# Changing a minibinder against inorganic diphosphatase

Target, inorganic diphosphatase: MLRTWIGQSVKVVIDRPLGSQHTQHGFTYPVNYGYVPGVPAPDGEDLDAYVLGIDYPLHEFVGVCIAVIHRLDDKDDKLVLAKEGQNFTDEEILTLTAFQEQWFTPVLLRNSSTISAKSVKE

Starting binder: GNQEEEEARRRARVFAIVKRKFLPGVREFKKDPGMSFDELYMKVLRAIERELSGKDLELGIEMYKAAHAGFVAEVEPKRARKANQ

Folding the sequences together gives this model.
């Protein structure tokens, strides 16, 4: 399930748009955040998604899954989506999602057939 | 100066302690569908209180409240959608 999303076009519902606030503590989403509708994960949880590279609030998005964030701690995976052709480095992805991921131990999954994290120089 | 560096190190130390207590709490919460967000909050808070005191505890509670609020914001909609399906 995890890596098979990478490279696919994915439609998500944005239920936490960029700039929206959690009413209780003033927590503000710095990116558009949502979920993949109608796709049950093996554990029955919705598959959440970050949308990067869009600087205005969305209500839905169709984009390319450029990475998966796998959390070692609570086994929660999240898709990372961007516009087709838009590129982000691993560091950029981790920085842009740190508002939420800083409290966990994320492992960033990329296309396993294309890039080796230890040796890529392009 | 030195005071800014010392405060940054203190904040990093407190953050690491809060994170070390938060993560096991999240793992328990994920395994126990009957645990409420309030029960999670209090369990982790007590764990932080056992390790921090004084101004460090005040800072730790501030950090933990933000972490907990973010976690609730992340998970609560998933639970609501699941309950309606």
């Amino acid at each position: 399930m995890l890596r098979t999303w990478i490279g696919q076009s994915v439609k998500v519902v944005i239920d936490r748009p960029l700039g929206s606030q959690h009413t209780q503590h003033g927590f503000t989403y710095p990116v558009n955040y949502g979920y993949v509708p109608g796709v049950p994960a093996p554990d029955g949880e919705d598959l959440d998604a970050y949308v990067l590279g869009i600087d205005y609030p969305l209500h839905e998005f169709v984009g390319v899954c450029i990475a998966v964030i796998h959390r070692l701690d609570d086994k929660d995976d999240k898709l990372v989506l961007a516009k087709e052709g838009q590129n982000f480095t691993d560091e950029e992805i981790l920085t842009l999602t740190a508002f939420q991921e800083q409290w966990f131990t994320p492992v960033l999954l990329r296309n396993s057939s294309t890039i080796s994290a230890k040796s890529v120089k392009e | 100066g030195n005071q800014e560096e010392e405060e940054a190190r203190r904040r990093a130390r407190v953050f690491a302690i809060v994170k070390r207590k938060f993560l096991p709490g999240v793992r328990e919460f994920k395994k126990d569908p009957g645990m409420s967000f309030d029960e999670l909050y209090m369990k982790v808070l007590r764990a932080i209180e056992r390790e921090l005191s004084g101004k460090d505890l005040e800072l730790g509670i501030e950090m933990y409240k933000a972490a907990h609020a973010g976690f609730v914001a992340e998970v609560e909609p998933k639970r609501a959608r699941k309950a309606n399906q």

All structures and binding outcomes here are computed predictions, not measurements.

## Helices 1 and 3 at the target surface

Variant 1. With Phe15His and Ala73Ser in place, predicted binding is stronger than for the starting design. On binder helix 1, His15 keeps the phenylalanine's contact with target Gln102 and Trp103 and adds a hydrogen bond to that glutamine. On helix 3, Ser73 adds hydrogen bonds to target Arg16 and Tyr29. Either new polar group could explain the gain. Both changes carry forward in the new incumbent.

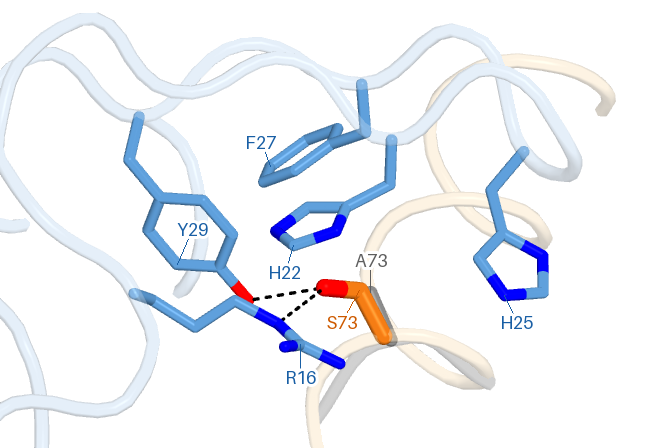
Ala73Ser, with the old side chain gray and the new one orange, near target Arg16, His22 and Tyr29 in blue. Here and below, any dashes link polar atoms that lie close in one sampled model; the text goes by what most predictions agree on, which may be fewer bonds.

## Helix 3 and the acidic patch

Variant 2. Adding Val72Ile, Pro77Asn and Lys78Arg leaves predicted binding essentially unchanged. Ile72 reaches target His25, and Asn77 hydrogen-bonds to target Arg16 and Tyr29, but binder Ser73 loses its bonds to that arginine. Arg78 keeps the salt bridges to target Asp48 and Asp76 and adds Asp43. Gains and losses may cancel, and the incumbent stays.

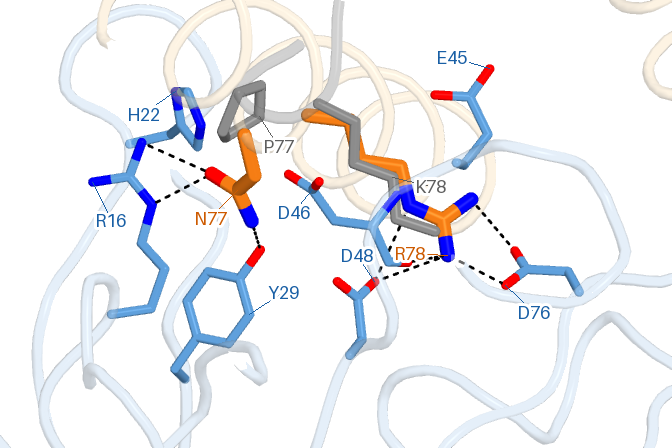
Lys78Arg and Pro77Asn beside target Arg16, Tyr29, Asp48 and Asp76.

Variant 3. Under Val72Leu and Lys78Met, interaction with the target is predicted to be strongly disfavoured. Leu72 meets target His25, as isoleucine does. Met78 still rests against target Glu45 but cannot form salt bridges with Asp48 and Asp76. Since arginine is tolerated here, the missing positive charge is the likelier cause.

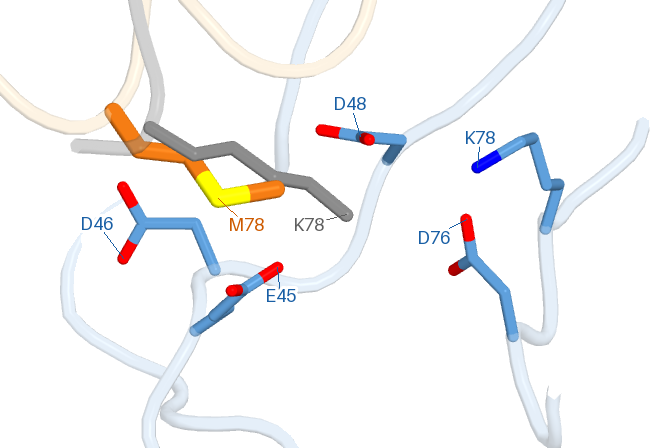
Binder Lys78Met among target Glu45, Asp48, Asp76 and Lys78.

## Around target Trp103 and Phe104

Variant 4. The Phe22Asp and Phe71Ser variant probably binds far worse, according to the prediction. In the incumbent, Phe22 lies against target Trp103 and Phe104, while Phe71 only grazes the latter. The variant cannot be placed reliably, so its contacts are unknown, but a carboxylate would plausibly suit these aromatic rings poorly.

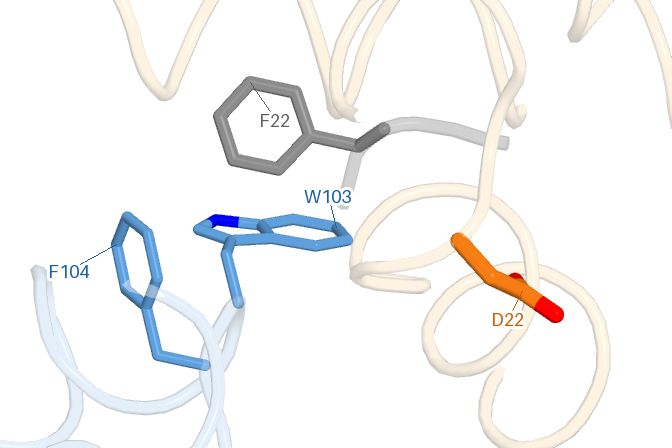
Phe22Asp, overlaid on the incumbent's pose, beside target Trp103 and Phe104.

Variant 5. If Lys19Gly and Val26Lys are made, the binder is expected to bind worse. Lys19 lies along target Trp103 and Phe104 and hydrogen-bonds to the latter's backbone; glycine gives up nearly all of this. Lys26 gains a bond to the backbone of target Trp103, but binder Phe22 and Leu23 lose their aromatic partners, suggesting that the whole patch loosens.

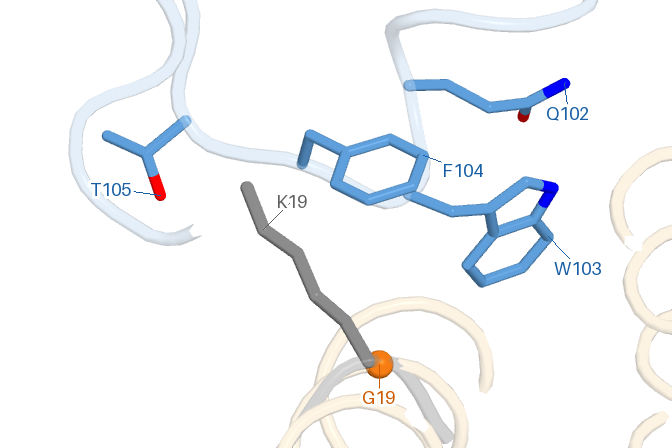
Lys19Gly next to target Gln102, Trp103, Phe104 and Thr105.

## The aromatic patch and its polar surroundings

Variant 6. With His15Lys and Ser73Ala in place, modelled binding is weaker than for the incumbent. Lys15 still hydrogen-bonds to target Gln102 but no longer nestles against it, and binder Val18 leaves target Trp103. Ala73 touches target His22 and forfeits the bonds to Arg16 and Tyr29. Either site could be responsible.

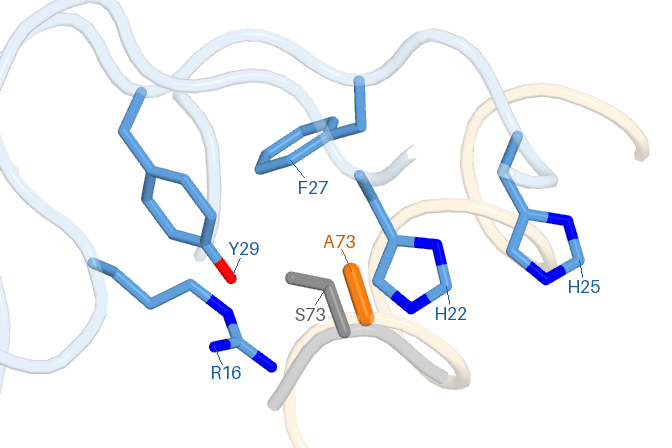
Ser73Ala near target Arg16, His22 and Tyr29.

Variant 7. Combining His15Tyr, Lys19Tyr and Leu23Phe greatly weakens predicted binding. The replaced residues contact target Asp73, Gln102, Trp103 and Phe104. Larger rings may crowd this face of helix 1, but no dependable bound structure emerges to confirm that.

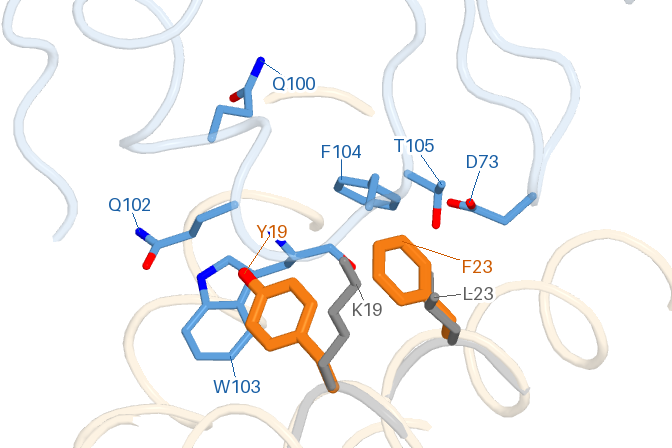
Lys19Tyr and Leu23Phe, overlaid on the incumbent's pose, with target Asp73, Trp103 and Phe104.

Variant 8. Under Lys19Arg, Met63Trp and Lys78Glu, the computed interaction is heavily disfavoured. Arg19 keeps target Trp103 but loses Phe104, while Trp63 touches target Trp103 as methionine does. Glu78 gives up the salt bridges to target Asp48 and Asp76 and sets a negative charge beside target Glu45. This fits a need for a cation at binder position 78, though the other changes may contribute.

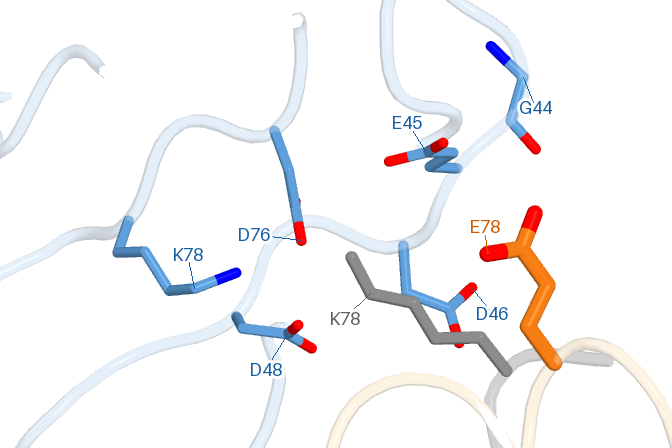
Binder Lys78Glu among target Glu45, Asp46, Asp48 and Asp76.

## Around target Asp74, Phe27 and Arg16

Variant 9. The Lys30Arg, Gly70Pro and Pro77Ala variant probably binds better, as modelled. Arg30 retains lysine's salt bridges to target Asp74 and Asp76, despite lying near target Arg71, and binder position 77 remains marginal. Where glycine makes little contact, Pro70 fits against target Phe27, Phe99 and Gln100. That added nonpolar surface is a plausible source of the gain, although it is not tested alone. This variant becomes the incumbent.

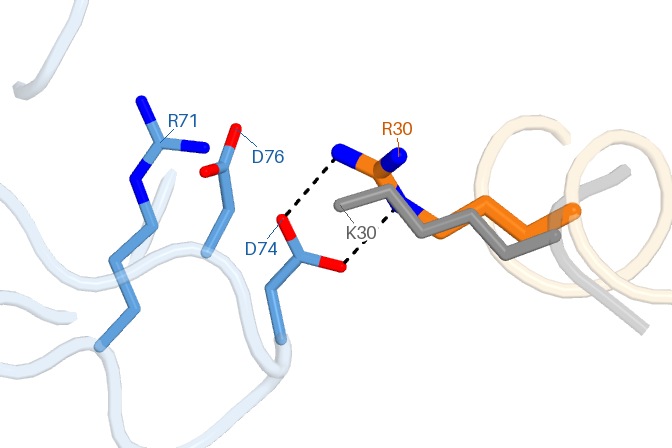
Lys30Arg beside target Arg71, Asp74 and Asp76.

Variant 10. If His15Asn, Arg30Tyr and Gln85Met are made, the binder is predicted to bind worse. Asn15 loses target Gln102, Tyr30 touches target Asp74 without arginine's salt bridges, and Met85, at the binder's tail, drops a hydrogen bond to target Asp46. Each change removes polar pairing, so the cost may be shared.

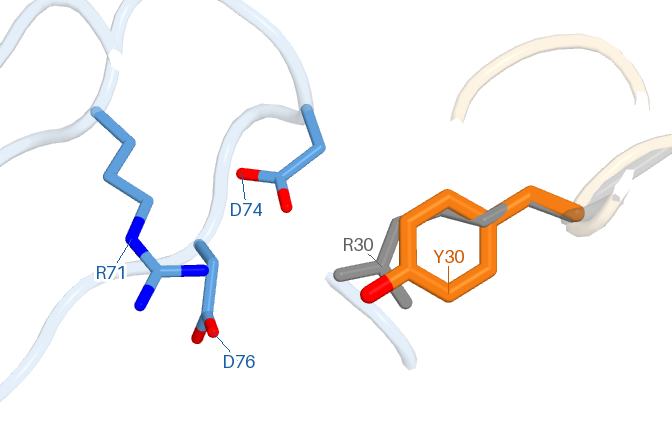
Arg30Tyr beside target Arg71, Asp74 and Asp76.

Variant 11. With Phe22Ile, Ser73Arg and Glu76Met in place, computed binding is far weaker than for the incumbent. Ile22 keeps target Trp103 but loses Phe104. Arg73 reaches the backbone of target Asp15, yet gives up serine's hydrogen bonds and brings a bulky cation against target Arg16. Binder position 76 makes little contact before or after, so the other changes look more responsible.

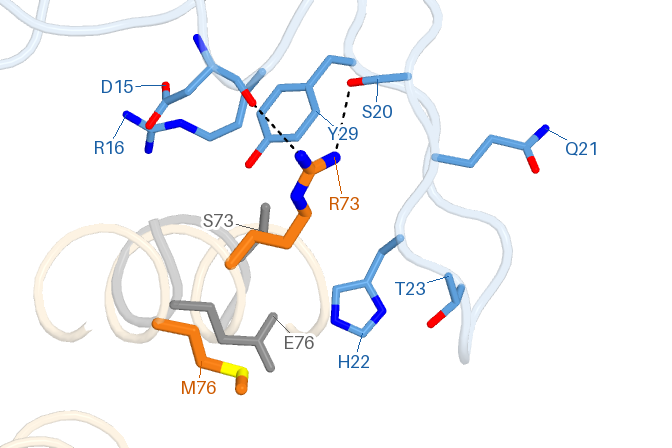
Ser73Arg and Glu76Met near target Asp15, Arg16, His22 and Tyr29.

## The salt-bridge network

Variant 12. Pairing His15Phe with Arg81Tyr weakens predicted binding. Phe15 preserves the packing but cannot hydrogen-bond to target Gln102. Tyr81 stays against target Tyr35 and Asp46 and bonds to the backbone of Gly38, but loses the salt bridges to target Asp15 and Asp48. The new contacts apparently do not repay these losses.

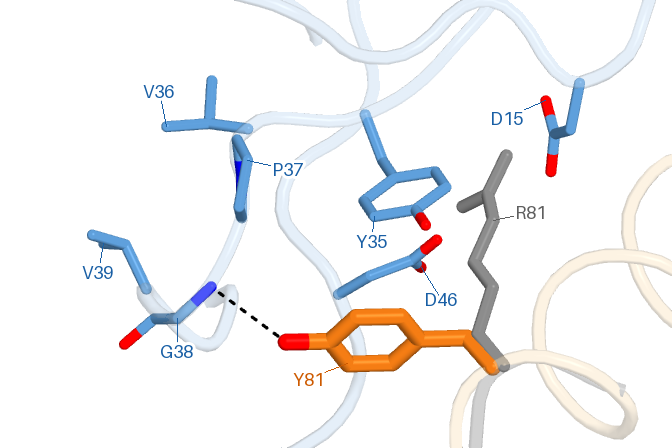
Arg81Tyr with target Asp15, Tyr35, Gly38 and Asp46.

Variant 13. Under Ala67Val and Glu74Ala, interaction with the target is expected to be disfavoured. Val67 touches target Trp103, as alanine does. Trimming binder Glu74 removes its salt bridges to target Arg71 and Lys78. These may be worth more than the relief of repulsion from target Asp48 and Asp76, though binder Pro70 also slips away from target Phe99.

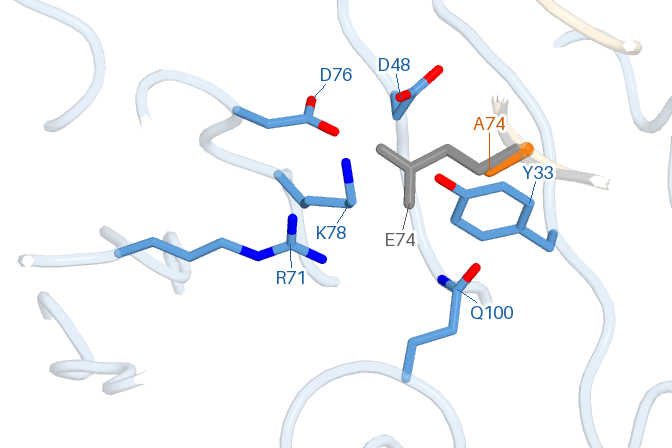
Glu74Ala among target Asp48, Arg71, Asp76 and Lys78.

Variant 14. The Leu23Val and Arg30Lys variant probably binds about as well as the incumbent in the prediction, and is not kept. Val23 still reaches target Asp73 and Phe104. Lys30 pairs with target Asp74 but not Asp76, and binder Glu74 loses its bridge to target Arg71. Preserving nonpolar character at binder position 23 and positive charge at 30 seems sufficient.

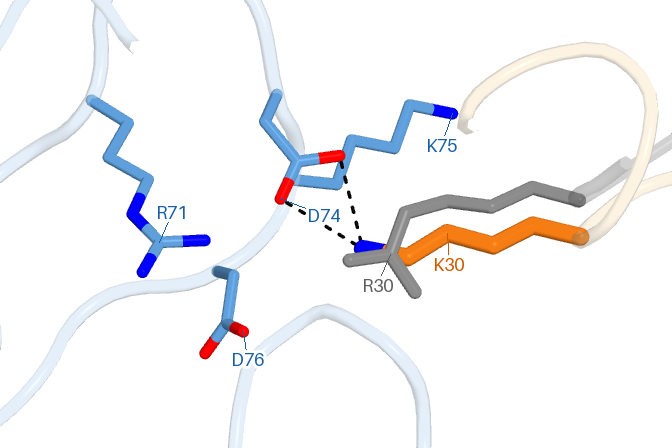
Arg30Lys beside target Arg71, Asp74 and Asp76.

## Around target His22, Phe27 and Tyr29

Variant 15. If His15Lys, Ser73Ala and Ala77Pro are made, the binder is predicted to bind far worse. As in variant 6, Lys15 loses packing against target Gln102, and Ala73 loses the bonds to target Arg16 and Tyr29. Pro77 hardly meets the target, so its own contacts do not explain the larger drop. It might strain a helix that now also holds Pro70, which loses target Phe99.

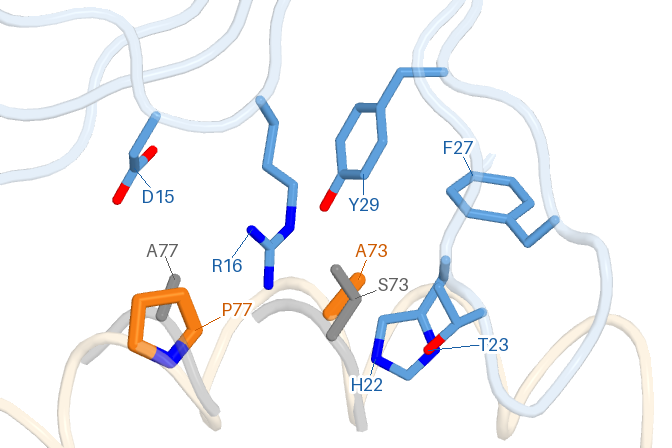
Ser73Ala and Ala77Pro near target Asp15, Arg16, His22 and Tyr29.

Variant 16. With Arg27Tyr and Ala69Ser in place, modelled binding is about the same as for the incumbent. Arg27 only brushes target Asp73, and tyrosine finds no lasting partner. Ser69 keeps alanine's contact with target Phe27. Little is gained or lost, and neither change is kept.

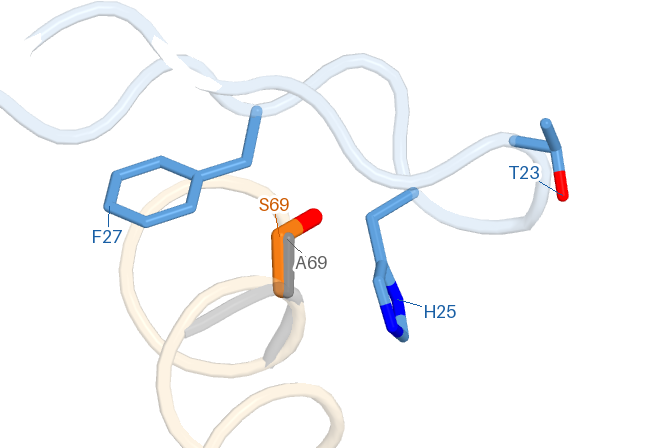
Ala69Ser beside target Thr23, His25 and Phe27.

## The whole interface

The best design is variant 9, which carries Phe15His, Lys30Arg, Gly70Pro, Ala73Ser and Pro77Ala and is predicted to bind far better than the start.

Final binder: GNQEEEEARRRARVHAIVKRKFLPGVREFRKDPGMSFDELYMKVLRAIERELSGKDLELGIEMYKAAHAPFVSEVEAKRARKANQ

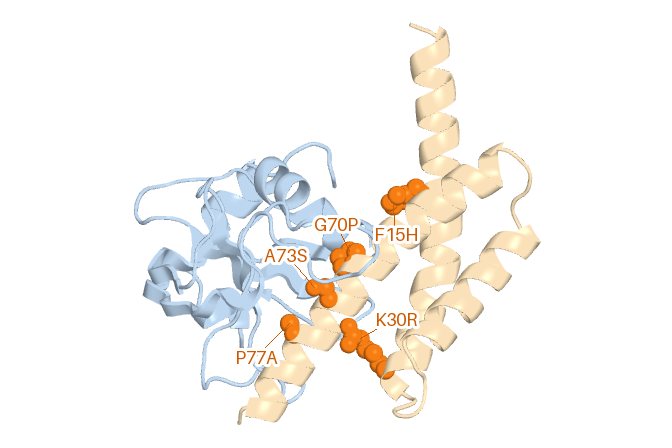
The final complex, with the target pale blue, the binder pale orange and side chains that differ from the start as orange spheres.

On binder helix 1, the predictions favour a close fit around target Trp103 and Phe104: lysine at 19, phenylalanine at 22 and an aliphatic residue at 23. They also favour histidine at 15, which both touches and hydrogen-bonds to target Gln102, and a cation at 30 facing target Asp74.

On helix 3, they favour proline at 70 against target Phe27 and Phe99, accompanied by alanine at 77, and a small hydroxyl side chain at 73 for target Arg16 and Tyr29. Glutamate at 74 and cations at 78 and 81 complement the target's charges.

The predictions disfavour a neutral or acidic residue at binder position 78, loss of the ring at 22, glycine at 19, a bulky cation at 73 and several new aromatics together on helix 1. Every variant combines changes, so each single-position preference remains an inference.